# A nanobody against a bacterial DUF4242 protein

A glutamate projects from a strand at this site, offering its carboxylate beside a mostly nonpolar patch where helix meets sheet. The target is a bacterial DUF4242 domain-containing protein, and the binder is a nanobody. All structures and changes in binding described here come from computation, not experiment.

Target sequence: MNTYMIRRRSAWKTPQELEEAANRSKRVGNEEMPDQVRWIRSYVVEEEDGQLGTVCIYQATDPEAIREHAKRAGLQADEIIPVAETVVVREDPA

Starting nanobody: QVQLVESGGGLVQPGRSLRLSCAASGYSISSHFVAWYRQAPGKQRELVASISGSGRTYYADSVKGRFTISRDNGKNTVYLQMNSLKPEDTAVYYCNVMLEGYWGQGTQVTVSS

Predicted complex (target, then binder):
């Protein structure tokens, strides 16, 4: 599987909407498509318009697997970008 | 091991106040949404309030103007100030790191004459 970055801009008005979407995303990835997509990490960002967006890192067999996952989970998938290199300087704060 | 420990629950009369605390250990909550949920007997768990890593707050309509969520990242702790308590606020209150799925054990709040 290759690594991809998915940017989902201004997709949620409230954190509750985002939580519901994340639960669907986990279920689809873990139960329906475990050999095709693997959710690695996300950053939830506060957009300038007051909504929430994400920067997500997935492993997937190809971008079509990511689009199929997004379709089943009811997610945006407009920006799917292959990751050329991962540089880890420090672990995330936590 | 991650632990979330709620405290501050109790029995109070209507119109009084309580302050709940959720102390996290084994995990930094500073860059995460933290939420308070509540569950009354025979009802589904419902979201009460949440706070983002940056301090942005969100509230259920039923508690707006009465409850205030806050955080102290230096203590790795989130609070729920509950003012003007009503009998319908009676529930077990749970702390949750929303998108990570970590839950506390709950603290009972009972509002009764």
């Amino acid at each position: 599987m290759n690594t991809y970055m998915i940017r989902r801009r201004s997709a949620w008005k409230t954190p509750q909407e985002l939580e519901e979407a994340a639960n669907r995303s986990k279920r689809v990835g873990n139960e329906e498509m475990p050999d095709q997509v693997r959710w690695i990490r996300s950053y939830v960002v506060e957009e300038e318009d007051g909504q929430l967006g994400t920067v997500c890192i997935y492993q997937a067999t190809d971008p079509e697997a990511i689009r199929e996952h997004a379709k089943r989970a009811g997610l945006q998938a407009d920006e799917i970008i292959p990751v050329a290199e991962t540089v880890v300087v420090r672990e995330d704060p936590a | 091991q991650v632990q979330l420990v709620e405290s501050g629950g109790g029995l109070v009369q209507p119109g009084r106040s309580l302050r709940l605390s959720c102390a996290a250990s084994g995990y930094s909550i500073s860059s995460h949404f933290v939420a308070w949920y509540r569950q009354a007997p025979g009802k589904q768990r419902e979201l009460v309030a949440s706070i983002s890593g940056s301090g942005r707050t969100y509230y259920a309509d039923s508690v707006k103007g009465r409850f205030t969520i806050s955080r102290d990242n230096g203590k790795n702790t989130v609070y729920l100030q509950m003012n003007s308590l009503k009998p319908e606020d009676t529930a077990v209150y749970y702390c949750n790191v929303m998108l990570e799925g970590y839950w506390g054990q709950g603290t009972q709040v009972t509002v009764s004459s």

Numbering is sequential along each chain and follows no antibody scheme. Initially, the binder's CDR2 residues Ser52 and Ser54 hydrogen-bond to that glutamate, target Glu46. Binder Phe33, Tyr58 and Met98 gather around target Pro15, while Leu99 in CDR3 lies against the helix at Leu18 and Glu19. This design is the first running best.

## 1. Met98→His

The Met98→His variant's predicted affinity sinks below the running best. Methionine in CDR3 rests against target Pro15 and Glu19, and a rigid, polar imidazole may fit that surface less comfortably. The variant has no reliable pose, so its contacts cannot settle the question.

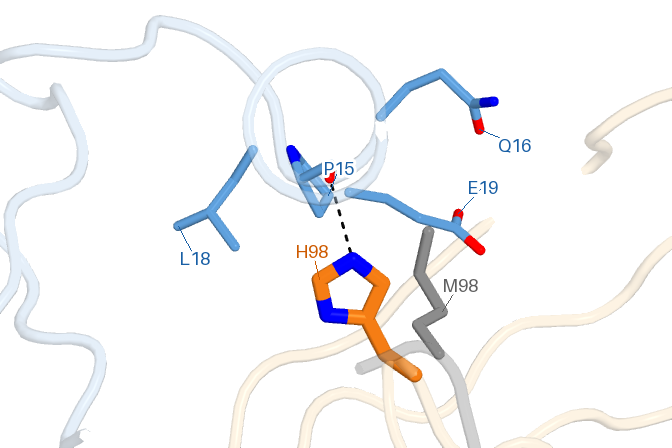
Met98→His near target Pro15, Leu18 and Glu19, with the old side chain gray, the new one orange and the target's residues blue. These views use one predicted model apiece and draw its polar contacts as dashes; the discussion ignores those that don't recur across predictions.

## 2. Ser54→Asp

Taken alone, Ser54→Asp is predicted to bind far less tightly than the running best. The serine hydrogen-bonds to target Glu46, whereas aspartate would confront that carboxylate with another. Repulsion and the loss of a donor are likely causes, although no dependable pose emerges.

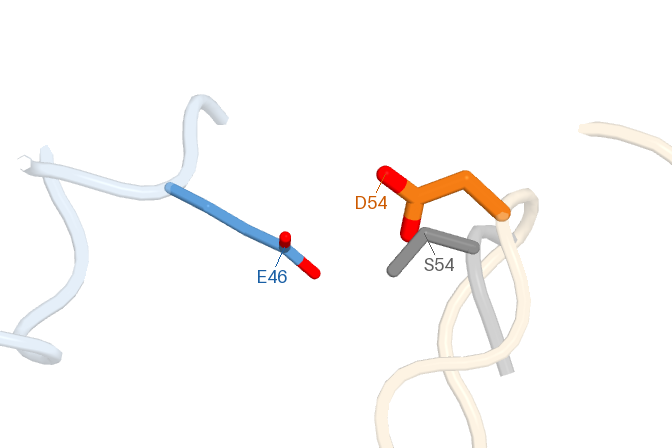
Ser54→Asp beside target Glu46.

## 3. Tyr27→Arg/Arg56→Phe/Tyr58→His

With Tyr27→Arg/Arg56→Phe/Tyr58→His installed, the nanobody is expected to be an inferior binder. Originally, Tyr27 in CDR1 touches target Ala94, while in CDR2 Arg56 bonds to the Gly50 backbone and Tyr58 covers Pro15. All three contacts are at risk, but the pose is too uncertain to tell which replacement matters.

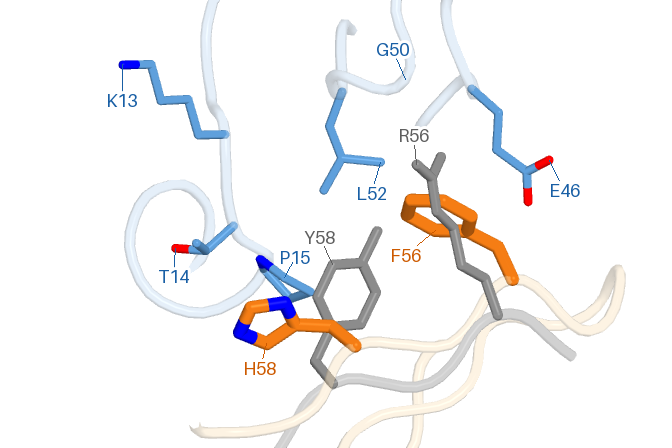
Arg56→Phe and Tyr58→His near target Pro15, Glu46, Gly50 and Leu52.

## 4. Ser52→Lys

For Ser52→Lys, predicted affinity is severely compromised. Trading serine's hydrogen bond to target Glu46 for a salt bridge sounds attractive, yet the variant finds no convincing pose. Lysine is probably too long for a position where a short hydroxyl already reaches the carboxylate.

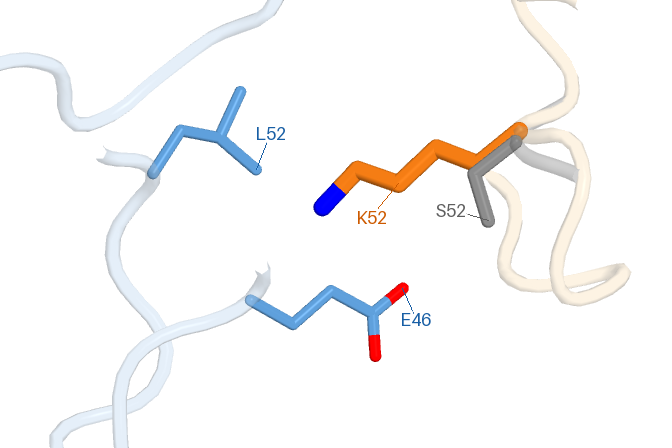
Ser52→Lys beside target Glu46 and Leu52.

## 5. Arg56→Gln

It would seem that Arg56→Gln leaves predicted affinity about where it was. Arginine lies against target Gly50 and bonds to its backbone; glutamine only grazes Glu46, and binder Tyr27 also leaves Ala94. These contacts appear dispensable here, but with nothing gained, the starting design remains the running best.

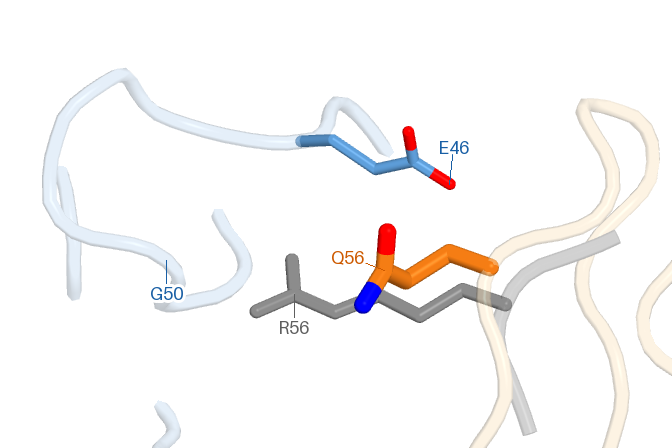
Arg56→Gln near target Glu46 and Gly50.

## 6. Tyr58→Trp

The Tyr58→Trp variant's predicted affinity rises above the running best. Tyrosine covers target Pro15, while the broader indole spans Thr14, Pro15 and Leu52, and binder Phe33 now reaches target Val44 too. Better burial of this largely nonpolar patch is the likely reason. Trp58 is carried forward in the new running best.

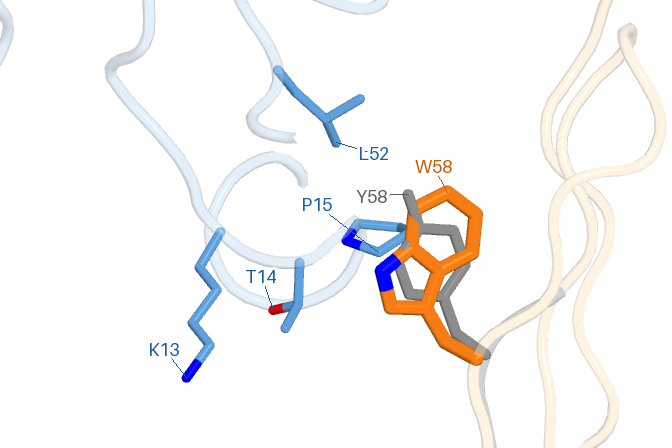
Tyr58→Trp against target Thr14, Pro15 and Leu52.

## 7. Ser28→Asp/Ser52→Thr/Ser54→Thr

The Ser28→Asp/Ser52→Thr/Ser54→Thr variant is predicted to bind less tightly than the running best. Both threonines preserve the hydrogen bonds to target Glu46. In CDR1, Asp28 still touches target Ala94 but loses serine's bond to its backbone. That loss could be responsible, as could the added methyl groups in CDR2.

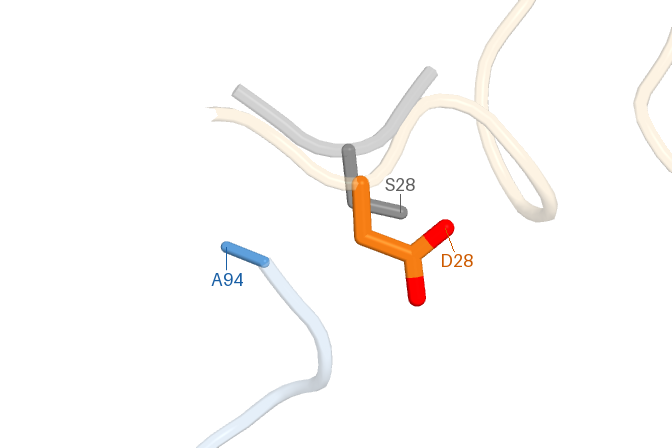
Ser28→Asp beside target Ala94.

## 8. Ser54→Tyr/Arg56→Asp/Leu99→Phe

With Ser54→Tyr/Arg56→Asp/Leu99→Phe installed, the model predicts an inferior binder. Tyr54 gives up the hydrogen bond to target Glu46, and Asp56 puts negative charge near it in place of arginine's Gly50 contacts. Phe99 keeps leucine's packing on target Leu18 and Glu19 and adds a backbone bond to Glu19. The CDR2 changes look costlier, though nothing here separates them.

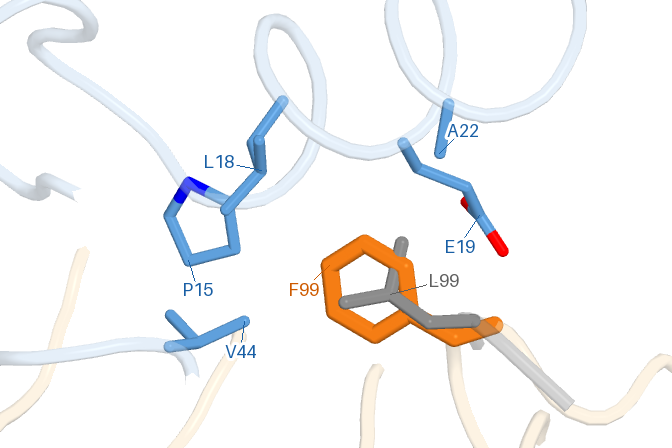
Leu99→Phe near target Leu18, Glu19 and Ala22.

## 9. Arg56→Ser

Predicted affinity for Arg56→Ser is compromised. Serine exchanges the contacts with target Gly50 for a hydrogen bond to Glu46, and framework Leu47 comes off target Gln16. Glutamine also gave up Gly50, without penalty and in the earlier background, so that loss is an incomplete explanation. A longer side chain may simply suit this position.

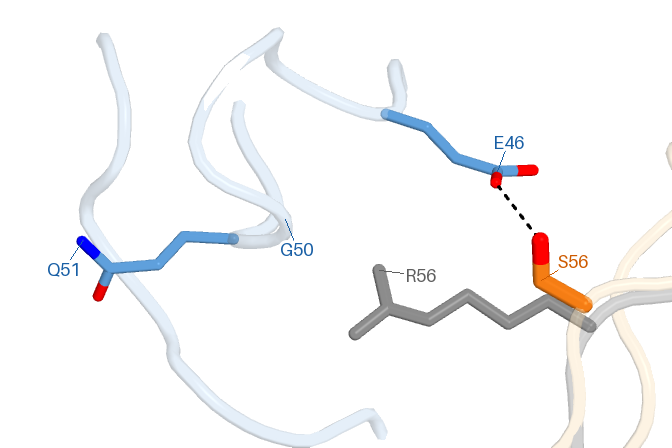
Arg56→Ser near target Glu46, Gly50 and Gln51.

## 10. Arg56→Thr/Trp58→Leu/Asn96→Arg

Arg56→Thr/Trp58→Leu/Asn96→Arg appears to leave predicted affinity lower. Thr56 bonds to target Glu46 instead of Gly50, and Arg96 in CDR3 forms a salt bridge with Glu19, which asparagine only brushed. Leu58, however, keeps Thr14 while uncovering Pro15 and Leu52. The new polar contacts plausibly fail to repay the lost packing.

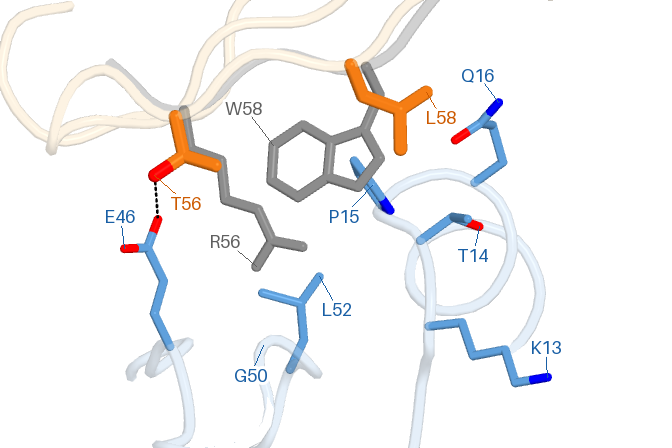
Trp58→Leu and Arg56→Thr near target Thr14, Pro15, Glu46 and Leu52.

## 11. His32→Lys/Met98→Phe/Gly101→Asp

Computed affinity for His32→Lys/Met98→Phe/Gly101→Asp climbs above the running best. Where methionine met target Pro15 and Glu19, Phe98 meets Leu18 and Glu19. Binder Leu99 moves from Leu18 to Ala22 and gains a backbone hydrogen bond to Glu19, while framework Tyr37 loses its own bond to that glutamate.

Positions 32 and 101 make no lasting target contact before or after. That points to the phenyl ring reseating CDR3 along the helix, but does not isolate its contribution. All three replacements enter the running best.

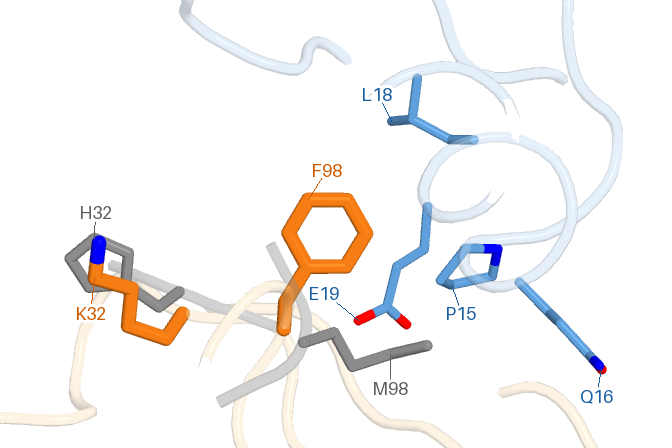
Met98→Phe and His32→Lys, with target Pro15, Leu18 and Glu19.

## 12. Ser28→Asn/Ser52→Tyr/Phe98→Trp

The Ser28→Asn/Ser52→Tyr/Phe98→Trp variant is expected to bind far less tightly than the running best. Asn28 leaves target Ala94, and Tyr52 lies against Pro15, Glu46 and Leu52 without serine's hydrogen bond. Trp98 extends to target Pro15 and Val44 and bonds to Glu19. The nanobody shifts, and its Phe33 loses Val44 and Leu52, suggesting that the larger rings displace existing packing.

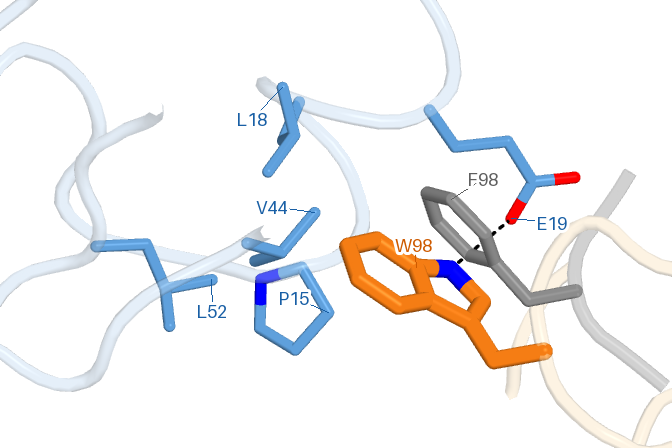
Phe98→Trp among target Pro15, Leu18, Glu19 and Val44.

## 13. Ser30→Asn/Ser52→Pro/Phe98→Met

With Ser30→Asn/Ser52→Pro/Phe98→Met installed, the prediction is a much inferior binder. Asn30 in CDR1 loses serine's bond to the target's Ala94 backbone, and Met98 slips from Leu18 back to Pro15. Proline cannot donate to target Glu46, and binder Ser54 lets go as well. Binder Arg56 gains a salt bridge to Glu46, which apparently cannot offset these combined losses.

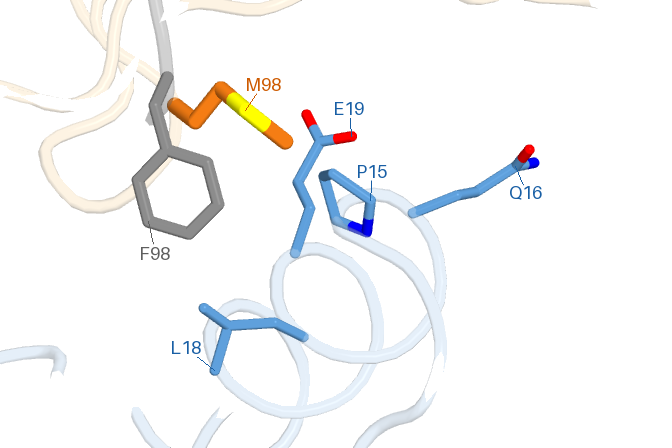
Phe98→Met near target Pro15, Leu18 and Glu19.

## 14. Ser30→Ile/Ser52→Pro/Trp58→Tyr

For Ser30→Ile/Ser52→Pro/Trp58→Tyr, modelled affinity is heavily compromised. Ile30 and Pro52 forfeit the hydrogen bonds to target Ala94 and Glu46, respectively. Tyr58 retains Thr14 and Pro15, but lacks both the reach to Leu52 and the bond to the Lys13 backbone that tryptophan makes in the running best. The pose moves and binder Phe33 loses Val44 and Leu52, so the damage is probably shared.

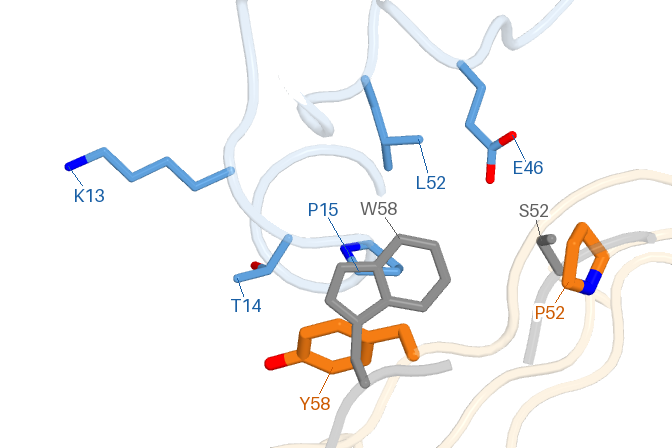
Trp58→Tyr and Ser52→Pro near target Lys13, Pro15, Glu46 and Leu52.

## 15. Ser28→Asn/Phe33→Tyr/Arg56→Gly

It would seem that Ser28→Asn/Phe33→Tyr/Arg56→Gly leaves predicted affinity far lower. Asn28 drops target Ala94, and Gly56 abandons Glu46 and Gly50. In CDR1, Tyr33 holds only Val44 of the Pro15, Val44 and Leu52 patch that phenylalanine covers. The binder shifts, pulling Trp58 from target Lys13 and Leu52. A hydroxyl may be unwelcome on this patch, though the accompanying replacements cloud that inference.

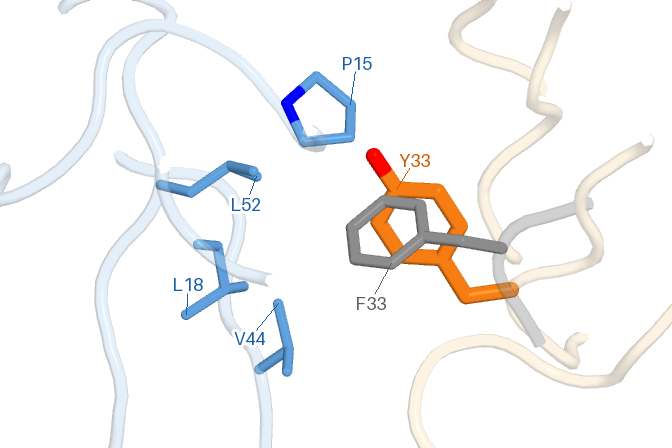
Phe33→Tyr near target Pro15, Val44 and Leu52.

## 16. Phe98→Ser

The Phe98→Ser variant's predicted affinity falls far below the running best. Serine touches target Glu19 but no longer reaches Leu18. Binder Leu99 returns to Leu18, surrendering Ala22 and its backbone bond to Glu19. This single replacement shows that position 98 matters, presumably because the ring both covers Leu18 and positions its neighbor.

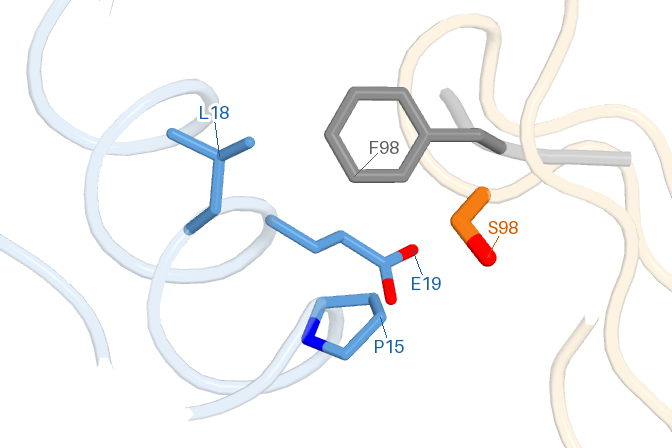
Phe98→Ser near target Pro15, Leu18 and Glu19.

## 17. Val34→Ile/Trp58→Tyr/Glu100→Ser

The Val34→Ile/Trp58→Tyr/Glu100→Ser variant is modelled as binding less tightly than the running best. Neither position 34 in CDR1 nor 100 in CDR3 steadily contacts the target, before or after. Tyr58 again loses target Lys13 and Leu52, and as the pose changes, binder Leu99 loses its bond to Glu19. The smaller ring is the natural suspect, although the other replacements could act indirectly.

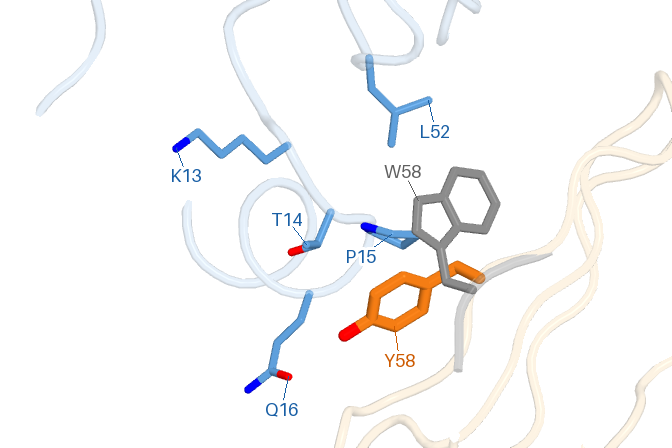
Trp58→Tyr near target Lys13, Thr14, Pro15 and Leu52.

## 18. Trp58→Tyr/Phe98→Met/Asp101→Gly

With Trp58→Tyr/Phe98→Met/Asp101→Gly installed, the nanobody is predicted to be a far inferior binder. Tyr58 keeps only target Pro15, Met98 trades Leu18 for Pro15, and binder Leu99 loses Ala22 and its bond to Glu19. Position 101 remains out of steady contact. Only Lys32 now differs from the start, so it evidently cannot sustain the predicted gain alone.

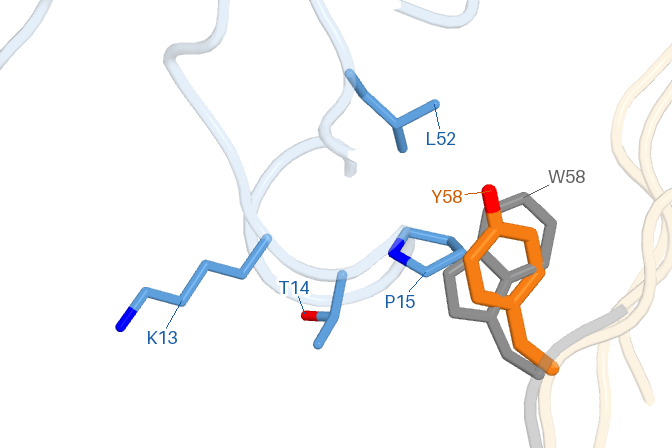
Trp58→Tyr near target Lys13, Thr14, Pro15 and Leu52.

## The resulting nanobody

The best overall is design 11, carrying His32→Lys/Tyr58→Trp/Met98→Phe/Gly101→Asp. It is predicted to bind far better than the starting nanobody, with moderate confidence in the modelled interface.

Final sequence: QVQLVESGGGLVQPGRSLRLSCAASGYSISSKFVAWYRQAPGKQRELVASISGSGRTWYADSVKGRFTISRDNGKNTVYLQMNSLKPEDTAVYYCNVFLEDYWGQGTQVTVSS

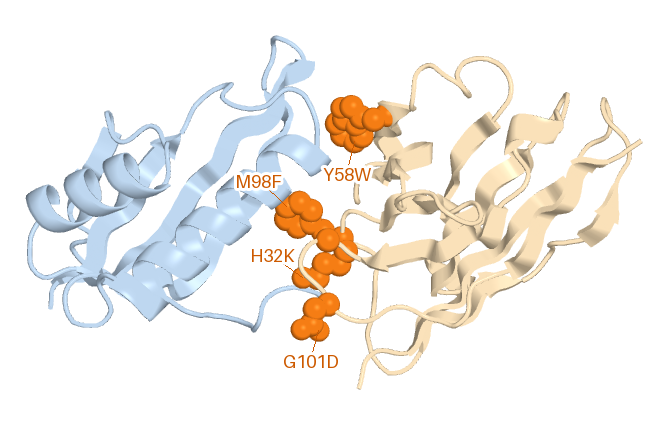
The whole final complex, with the target pale blue, the binder pale orange and the side chains that differ from the start as orange spheres.

## What this target wants

The predictions favor well-fitted aromatic rings over the nonpolar patch. Binder Trp58 has the clearest support, covering target Thr14, Pro15 and Leu52 and bonding to the Lys13 backbone. Phe33 fits against Pro15, Val44 and Leu52. Phe98 covers Leu18, with Leu99 beside it on Glu19 and Ala22. Size alone seems insufficient, since the design containing Trp98 fares poorly.

At target Glu46, they favor small hydrogen-bond donors, namely binder Ser52 and Ser54. Position 56 appears to prefer a long polar side chain, arginine or, in the starting background, glutamine. Ser28 and Ser30 hold the target's terminal Ala94, although their individual worth is untested, as is that of Lys32 and Asp101.

The predictions argue against acidic residues near Glu46, long or bulky side chains or proline at 52, and small or polar ones at 98. They also discourage trading packing for polar contacts: the bond from binder Tyr37 to target Glu19 repeatedly returns in designs expected to bind more weakly, and neither new salt bridge rescues its design.